The target, a TubC N-terminal docking domain-containing protein from a Bacillota bacterium: MVQLNAEDIIRGLKRLKSLAKQDILISSRAPDPELWLKTATARKEKYEALITLVEEHGVQRAYQIALDDYASLVALVPPDSDGSLTYAKGEEQALEIFFKTLGLNGDTLQDARSNRVEVGGA

The starting minibinder, 91 residues long: DDDDDEDDFEEFEEIFIRVIKKYDDPEDLKKVARKVLRDFLKSKSSKKAAKKFDKVRGAFQLLVANFDDEFDELYEFYLSFMFEFFKKAKQ

In silico complex, binder last:
Amino acid sequence: MVQLNAEDIIRGLKRLKSLAKQDILISSRAPDPELWLKTATARKEKYEALITLVEEHGVQRAYQIALDDYASLVALVPPDSDGSLTYAKGEEQALEIFFKTLGLNGDTLQDARSNRVEVGGA
Amino acid sequence: DDDDDEDDFEEFEEIFIRVIKKYDDPEDLKKVARKVLRDFLKSKSSKKAAKKFDKVRGAFQLLVANFDDEFDELYEFYLSFMFEFFKKAKQ
Repeated sequence: MVQLNAEDIIRGLKRLKSLAKQDILISSRAPDPELWLKTATARKEKYEALITLVEEHGVQRAYQIALDDYASLVALVPPDSDGSLTYAKGEEQALEIFFKTLGLNGDTLQDARSNRVEVGGA
Repeated sequence: DDDDDEDDFEEFEEIFIRVIKKYDDPEDLKKVARKVLRDFLKSKSSKKAAKKFDKVRGAFQLLVANFDDEFDELYEFYLSFMFEFFKKAKQ
């Protein structure tokens, strides 16, 4: 198991949360404001949840919980006119970024950048 | 209007990931992003442009997550790119 620095992960998640908050603020200027607002809100809330998971349970446990959440979201594929799938799309986006961030941070900590963690892997 | 070849326009996310692995200079990132934005603004289809933009947004998020010292500069560029995209999508 690669030992990842939880403080670095949390710092990155906090920056991601700040970017999502900015996306919320500019969403009224988007061509589809409801879509932009809902996906950005979902990303912000997911990053908040991930910060808490890392703080309380560590990176490995947070990663495992995030994988389970992601698998549930990918399984929901009907057309959506009520907006619940739009929120889930924002959650999917945040989780994918989190997995990629873990791969980037893991490479930095381990002297190894040749084996990136992809969605669905560890 | 040729939209059947994803390789005509190298995926922006992969470019940013390669730059993150070799991080030296945010000016190189800006040069790549300006080229992508120019090619994006030439696109005839707002839907195809929106798909490519989602990948660009993902790449910026990865940069923001990994570059403390460059955050303000990358953030200003991100906002500029977002507003150019918004203008394109409204037309």

The site is mostly helical, with hydrophobic target residues L16, L19, I26, W36, I97 and L104 among charged ones such as R11, R15, D23 and R29. The binder meets it mainly through helices 3 and 4. All structures and binding effects here are computed, not measured. Each step changes the template, meaning the best binder so far.

## Step 1

Q: What do N66K, D68E and M82I do?

A: Computed binding is about level, so the template stays. Binder position 66 loses target L104, while the longer E68 in the loop bridges to target R11 as well as R15. Binder I82 keeps methionine's partners.

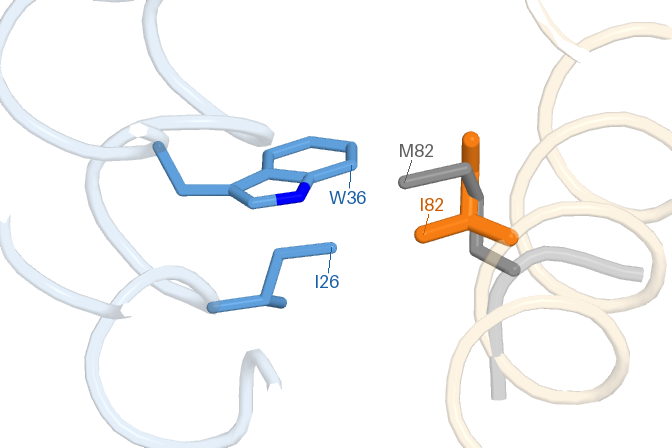
M82I beside target I26 and W36, with the old side chain gray, the new one orange and target residues blue. These views use one predicted model apiece and draw its polar contacts as dashes; the discussion ignores those that don't recur across predictions.

## Step 2

Q: How do K21Y and N66I fare?

A: The design ranks higher and becomes the template. On binder helix 1, Y21 reaches target Q3, where lysine had no steady partner. Binder I66 leaves target L104 and only grazes R15, so the tyrosine may be what helps, though neither change is tested alone.

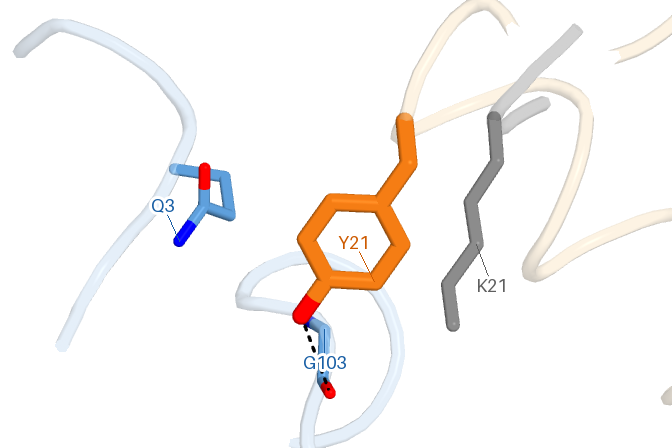
K21Y near target Q3 and G103, with the old binder overlaid on the new pose.

## Step 3

Q: What follows from I66W, Y75F and F83A?

A: Predicted affinity decreases sharply, and no reliable pose emerges. Binder Y75 loses the hydroxyl that probably bonded to target Q22, and F83 loses the ring that lay against target I26 and R29. Either loss, or tryptophan's bulk, could be responsible.

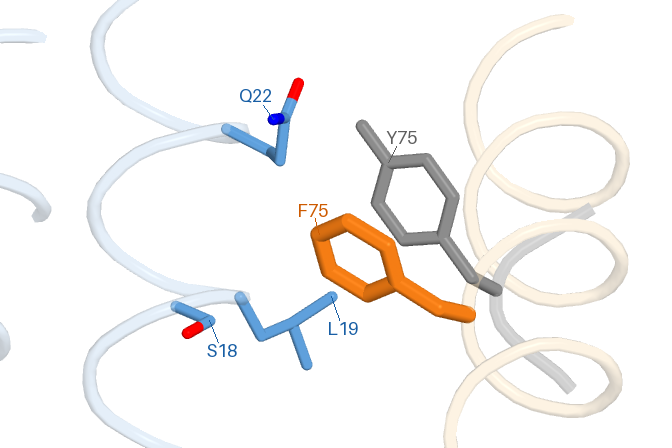
Y75F overlaid on the earlier pose, beside target S18, L19 and Q22.

## Step 4

Q: What about Y21W, F53E, R57N and A65N?

A: The modelled interaction gets much weaker, and the binder cannot be placed with confidence. Its small A65 sat against target L16, with a backbone hydrogen bond to R15, so asparagine may crowd that spot. F53E also puts a charge where a ring met target W36.

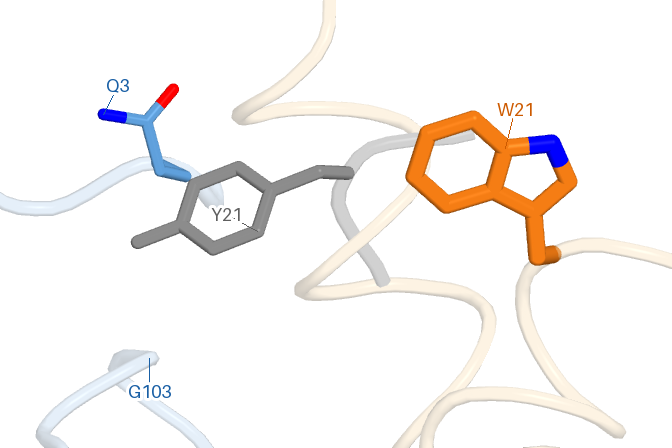
Y21W overlaid on the earlier pose, near target Q3 and G103.

## Step 5

Q: Where do F16Y, D68Q, F86L and A89E leave the design?

A: It ranks far lower, with its placement uncertain. Neutral glutamine cannot keep the binder loop's salt bridges to target R11 and R15. On helix 4, the changes shrink F86, which spanned target I26, R29, A30, P31 and W36, and put a charge where A89 met target P31. Any of these could contribute.

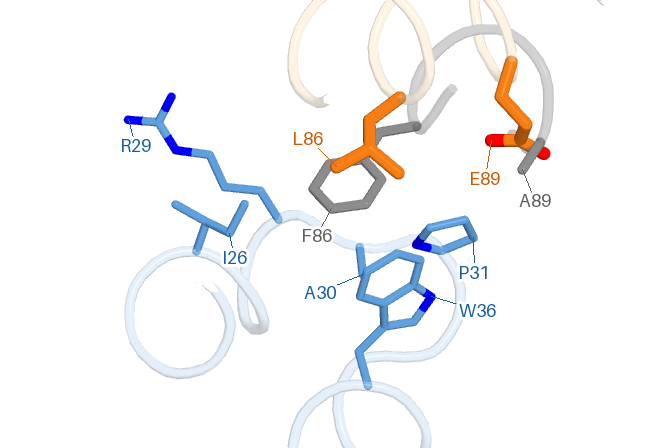
F86L and A89E overlaid on the earlier pose, with target I26, R29, A30, P31 and W36.

## Step 6

Q: What is the effect of I66V, D68N, L79I and M82L?

A: Computed binding goes down. Binder N68 offers target R11 and R15 hydrogen bonds in place of salt bridges, probably a poorer match for their charge. Binder V66 finds target T101, I79 moves from target I26 to Q22, and L82 keeps its partners. Binder A65 also loses its backbone bond to target R15.

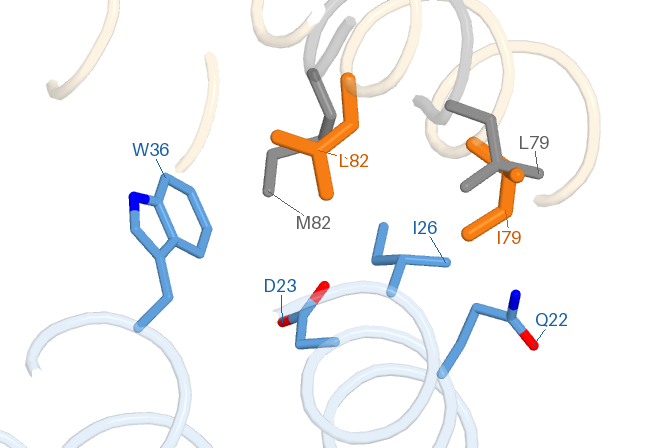
M82L and L79I among target Q22, D23, I26 and W36.

## Step 7

Q: What happens with P26Y, D54G, F71Q and L79Q?

A: Predicted affinity increases, and all four carry forward. On binder helix 4, Q71 still lies against target R15, and Q79 moves from target I26 to Q22. Glutamine may suit these polar neighbours better than hydrophobic side chains do. Binder Y26 and G54 have no steady partners, and E13 loses its salt bridge to target K100, so the contacts explain the gain only partly.

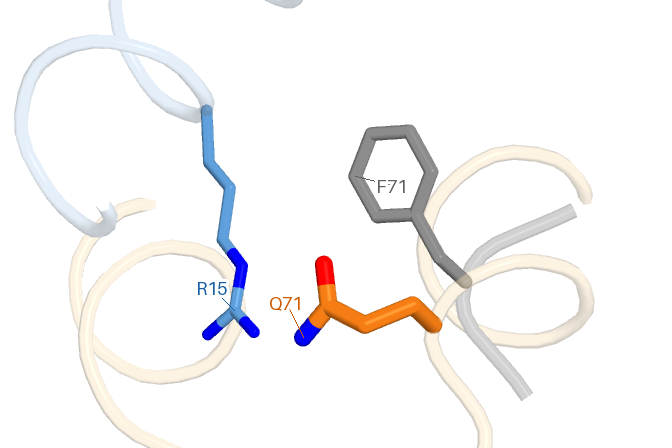
F71Q beside target R15, with the old binder overlaid on the new pose.

## Step 8

Q: How does the design respond to Y23N and F86L?

A: Computed binding goes down steeply. Binder loop residue 23 loses its packing and hydrogen bond with target R116. Binder L86 still touches target I26, A30 and W36 but misses R29 and P31, suggesting that leucine is too small for this patch. Both losses may matter.

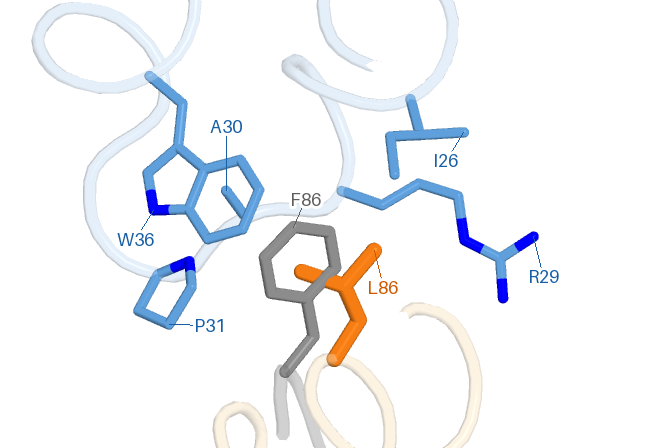
F86L among target I26, R29, A30, P31 and W36.

## Step 9

Q: What do I17Q and I66L do?

A: The modelled interaction gets stronger, giving a new template. At the end of binder helix 3, residue 66 moves from target T101 to L104, a plausible hydrophobic match for leucine. Binder position 17 has no steady contact before or after, although an indirect effect is possible.

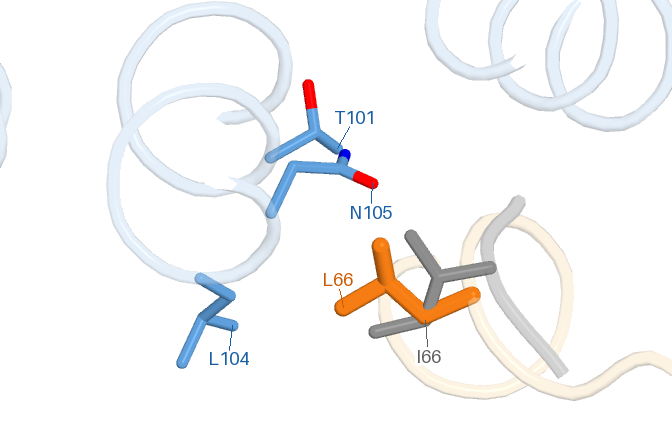
I66L near target T101, L104 and N105.

## Step 10

Q: How do M82V and F83A compare with the template?

A: The variant ranks lower. Binder V82 keeps target W36 and adds I26, but A83 no longer reaches target I26 or R29. The missing ring is the likelier cause, since it can cover both a hydrophobic side chain and arginine's long stem.

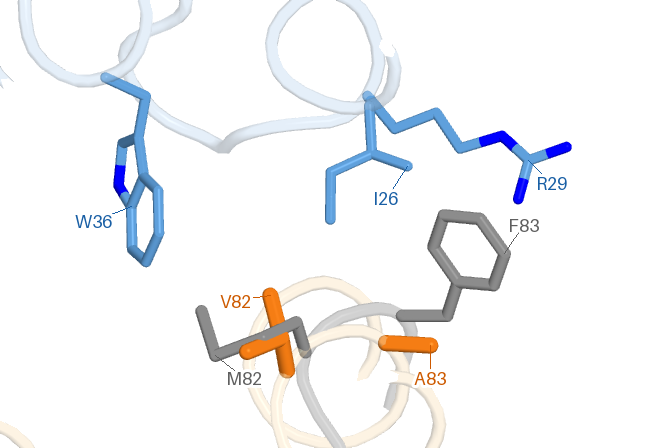
M82V and F83A beside target I26, R29 and W36.

## Step 11

Q: What comes of Y78V and F86Y?

A: Predicted affinity decreases greatly, leaving no trustworthy pose. Binder Y78 lay against target L19 and hydrogen-bonded to D23, a bond valine cannot make. F86Y adds a hydroxyl that may fit poorly in a largely nonpolar patch. The two effects cannot be separated.

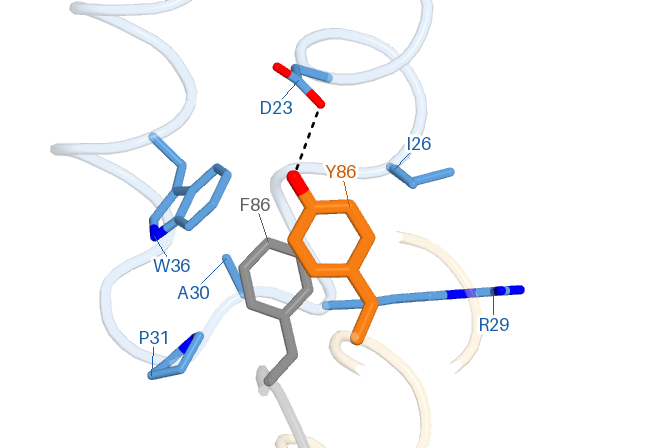
F86Y among target D23, I26, R29, A30, P31 and W36.

## Step 12

Q: What about D68E, Y75V and M82I?

A: Computed binding goes up, and the template takes all three. Binder E68 keeps the salt bridges to target R11 and R15 and adds packing against R15, probably through its extra length. Binder V75 holds target L19 while giving up S18 and a hydrogen bond to R15's backbone. Binder I82 stays on target W36, and Q79 now hydrogen-bonds to target Q22. D68E and M82I brought no gain alongside N66K in step 1, so either Y75V or the different context may matter.

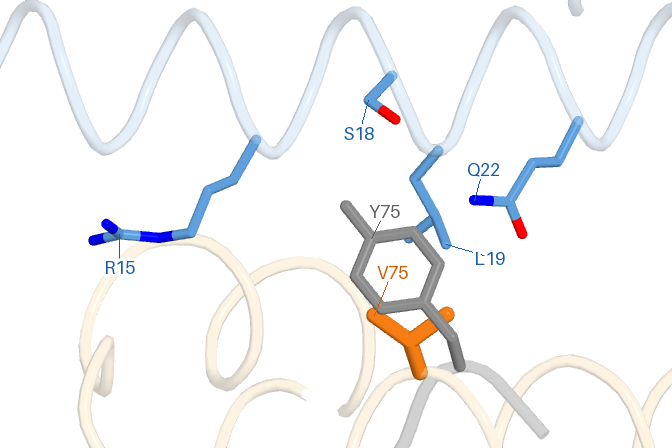
Y75V beside target R15, S18, L19 and Q22.

## Step 13

Q: What happens with V32E and K51A?

A: The design ranks far lower. Neither position has a steady target contact before or after, yet the pose shifts: binder L62 and L66 lose target L104, and Q61 loses target L19. A charge replacing valine on helix 2 may disturb the binder's own packing.

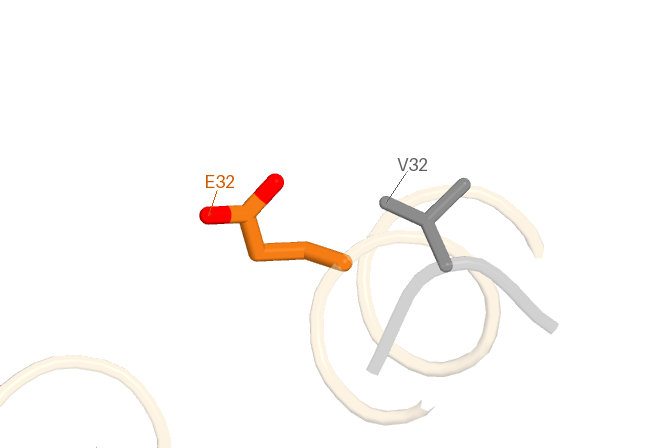
V32E, with no target residue close enough to draw.

## Step 14

Q: How do D69G and F85Y fare?

A: The modelled interaction gets weaker. Binder residue 85 moves from target P31 to W36. Binder G69 has no steady partner, but nearby E68 loses its salt bridge to target R15, and A65 its backbone bond, although binder F67 gains one. Glycine's flexibility may rearrange the loop.

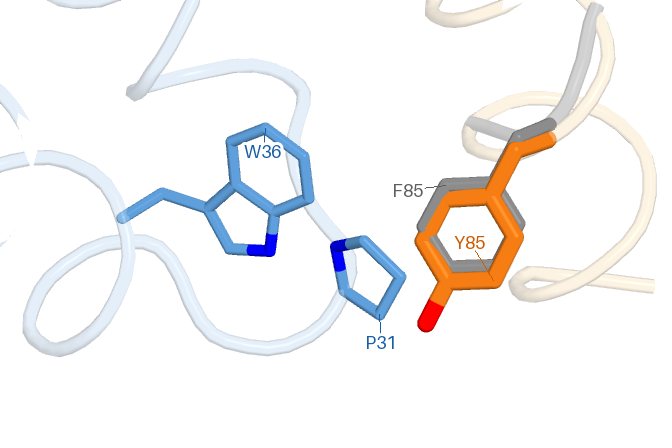
F85Y near target P31 and W36, with the old binder overlaid on the new pose.

## Step 15

Q: What follows from Q61K and F86M?

A: Computed binding goes far down, and no pose is dependable. Binder Q61 on helix 3 lay against target L19 and I97, where lysine would bring a charge into hydrophobic surroundings near target R43. Methionine also lacks the flat face of binder F86. Either could explain the drop.

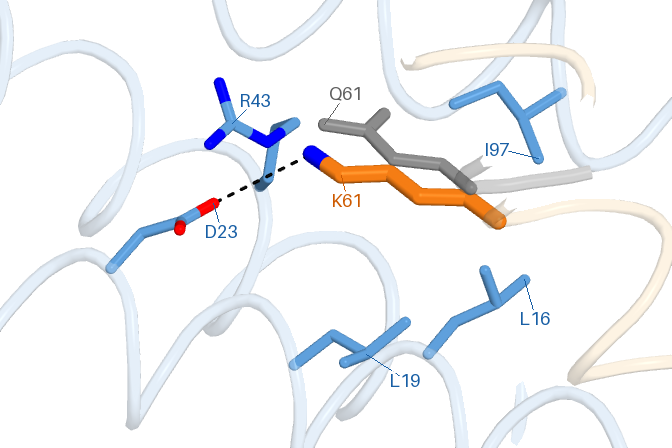
Q61K among target L16, L19, D23, R43 and I97.

## Step 16

Q: What is the effect of Y21R, E68K, Y78I and K90V?

A: Predicted affinity decreases sharply, with the pose unresolved. E68K likely turns attraction to target R11 and R15 into repulsion. Binder I78 and V90 also lack the polar groups for hydrogen bonds to target D23 and the R29 backbone, respectively. Binder Y21 only brushed target D111.

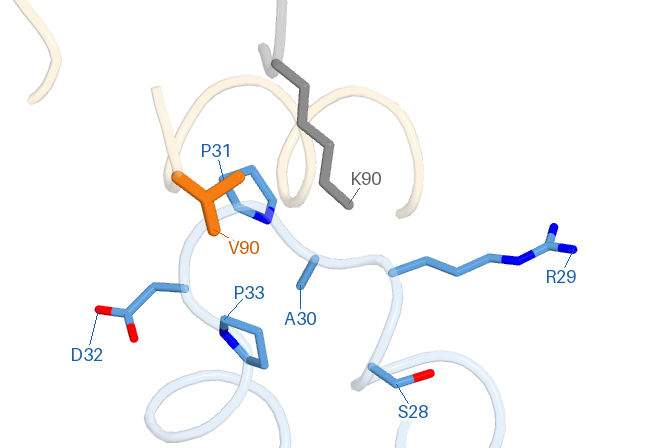
K90V overlaid on the earlier pose, near target S28 through P33.

## Step 17

Q: Where do D4E and Q61L leave the design?

A: It ranks much lower. Binder L61 trades target L19 and I97 for L16, while L62 loses target L104 and E68 loses its salt bridge to target R15. Binder position 4 has no steady contact, so Q61L is the likelier cause. Together with step 15, this suggests that glutamine's shape and neutral polar tip both matter.

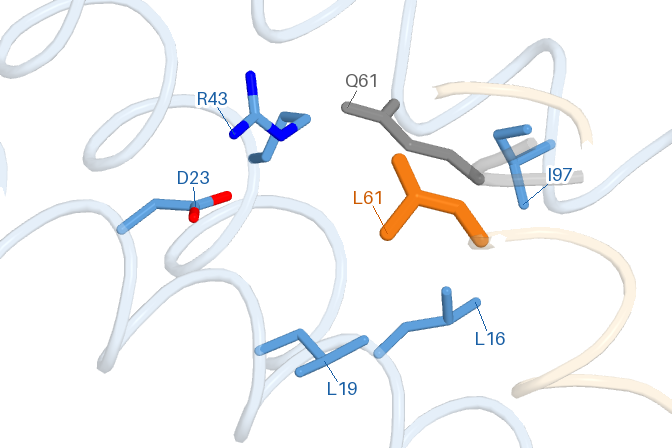
Q61L among target L16, L19, D23, R43 and I97.

## The resulting design

The best design comes from step 12, includes the changes kept in steps 2, 7 and 9, and ranks far higher than the start: DDDDDEDDFEEFEEIFQRVIYKYDDYEDLKKVARKVLRDFLKSKSSKKAAKKFGKVRGAFQLLVALFEDEQDELVEFYQSFIFEFFKKAKQ

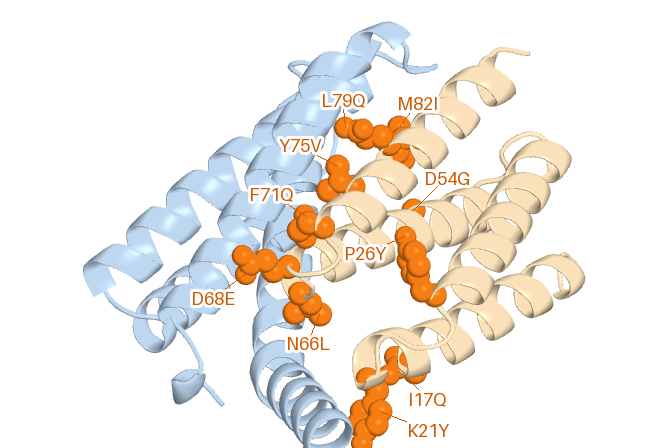
The final complex, with the target pale blue, the binder pale orange and side chains that differ from the start as orange spheres.

## What this target wants

Because changes always come in groups, preferences at single positions are inferences. On binder helix 4, the predictions favor phenylalanines at 83 and 86 over target I26 and R29, with F86 extending to P31 and W36, and tyrosine at 78 for target L19 and D23. Smaller hydrophobic residues suffice at binder 75 and 82, and glutamines fit at 71 and 79.

On helix 3 and the following loop, they favor glutamine at 61, a small residue at 65, leucines at 62 and 66 against target L104, and an acidic residue at 68 facing target R11 and R15.

The predictions disfavor shrinking the rings at binder 78, 83 or 86, and neutralizing or reversing the charge at 68. They also suggest caution with glycine at 69 or a charge at 32, since changes that make no steady contact can still disturb the modelled interface.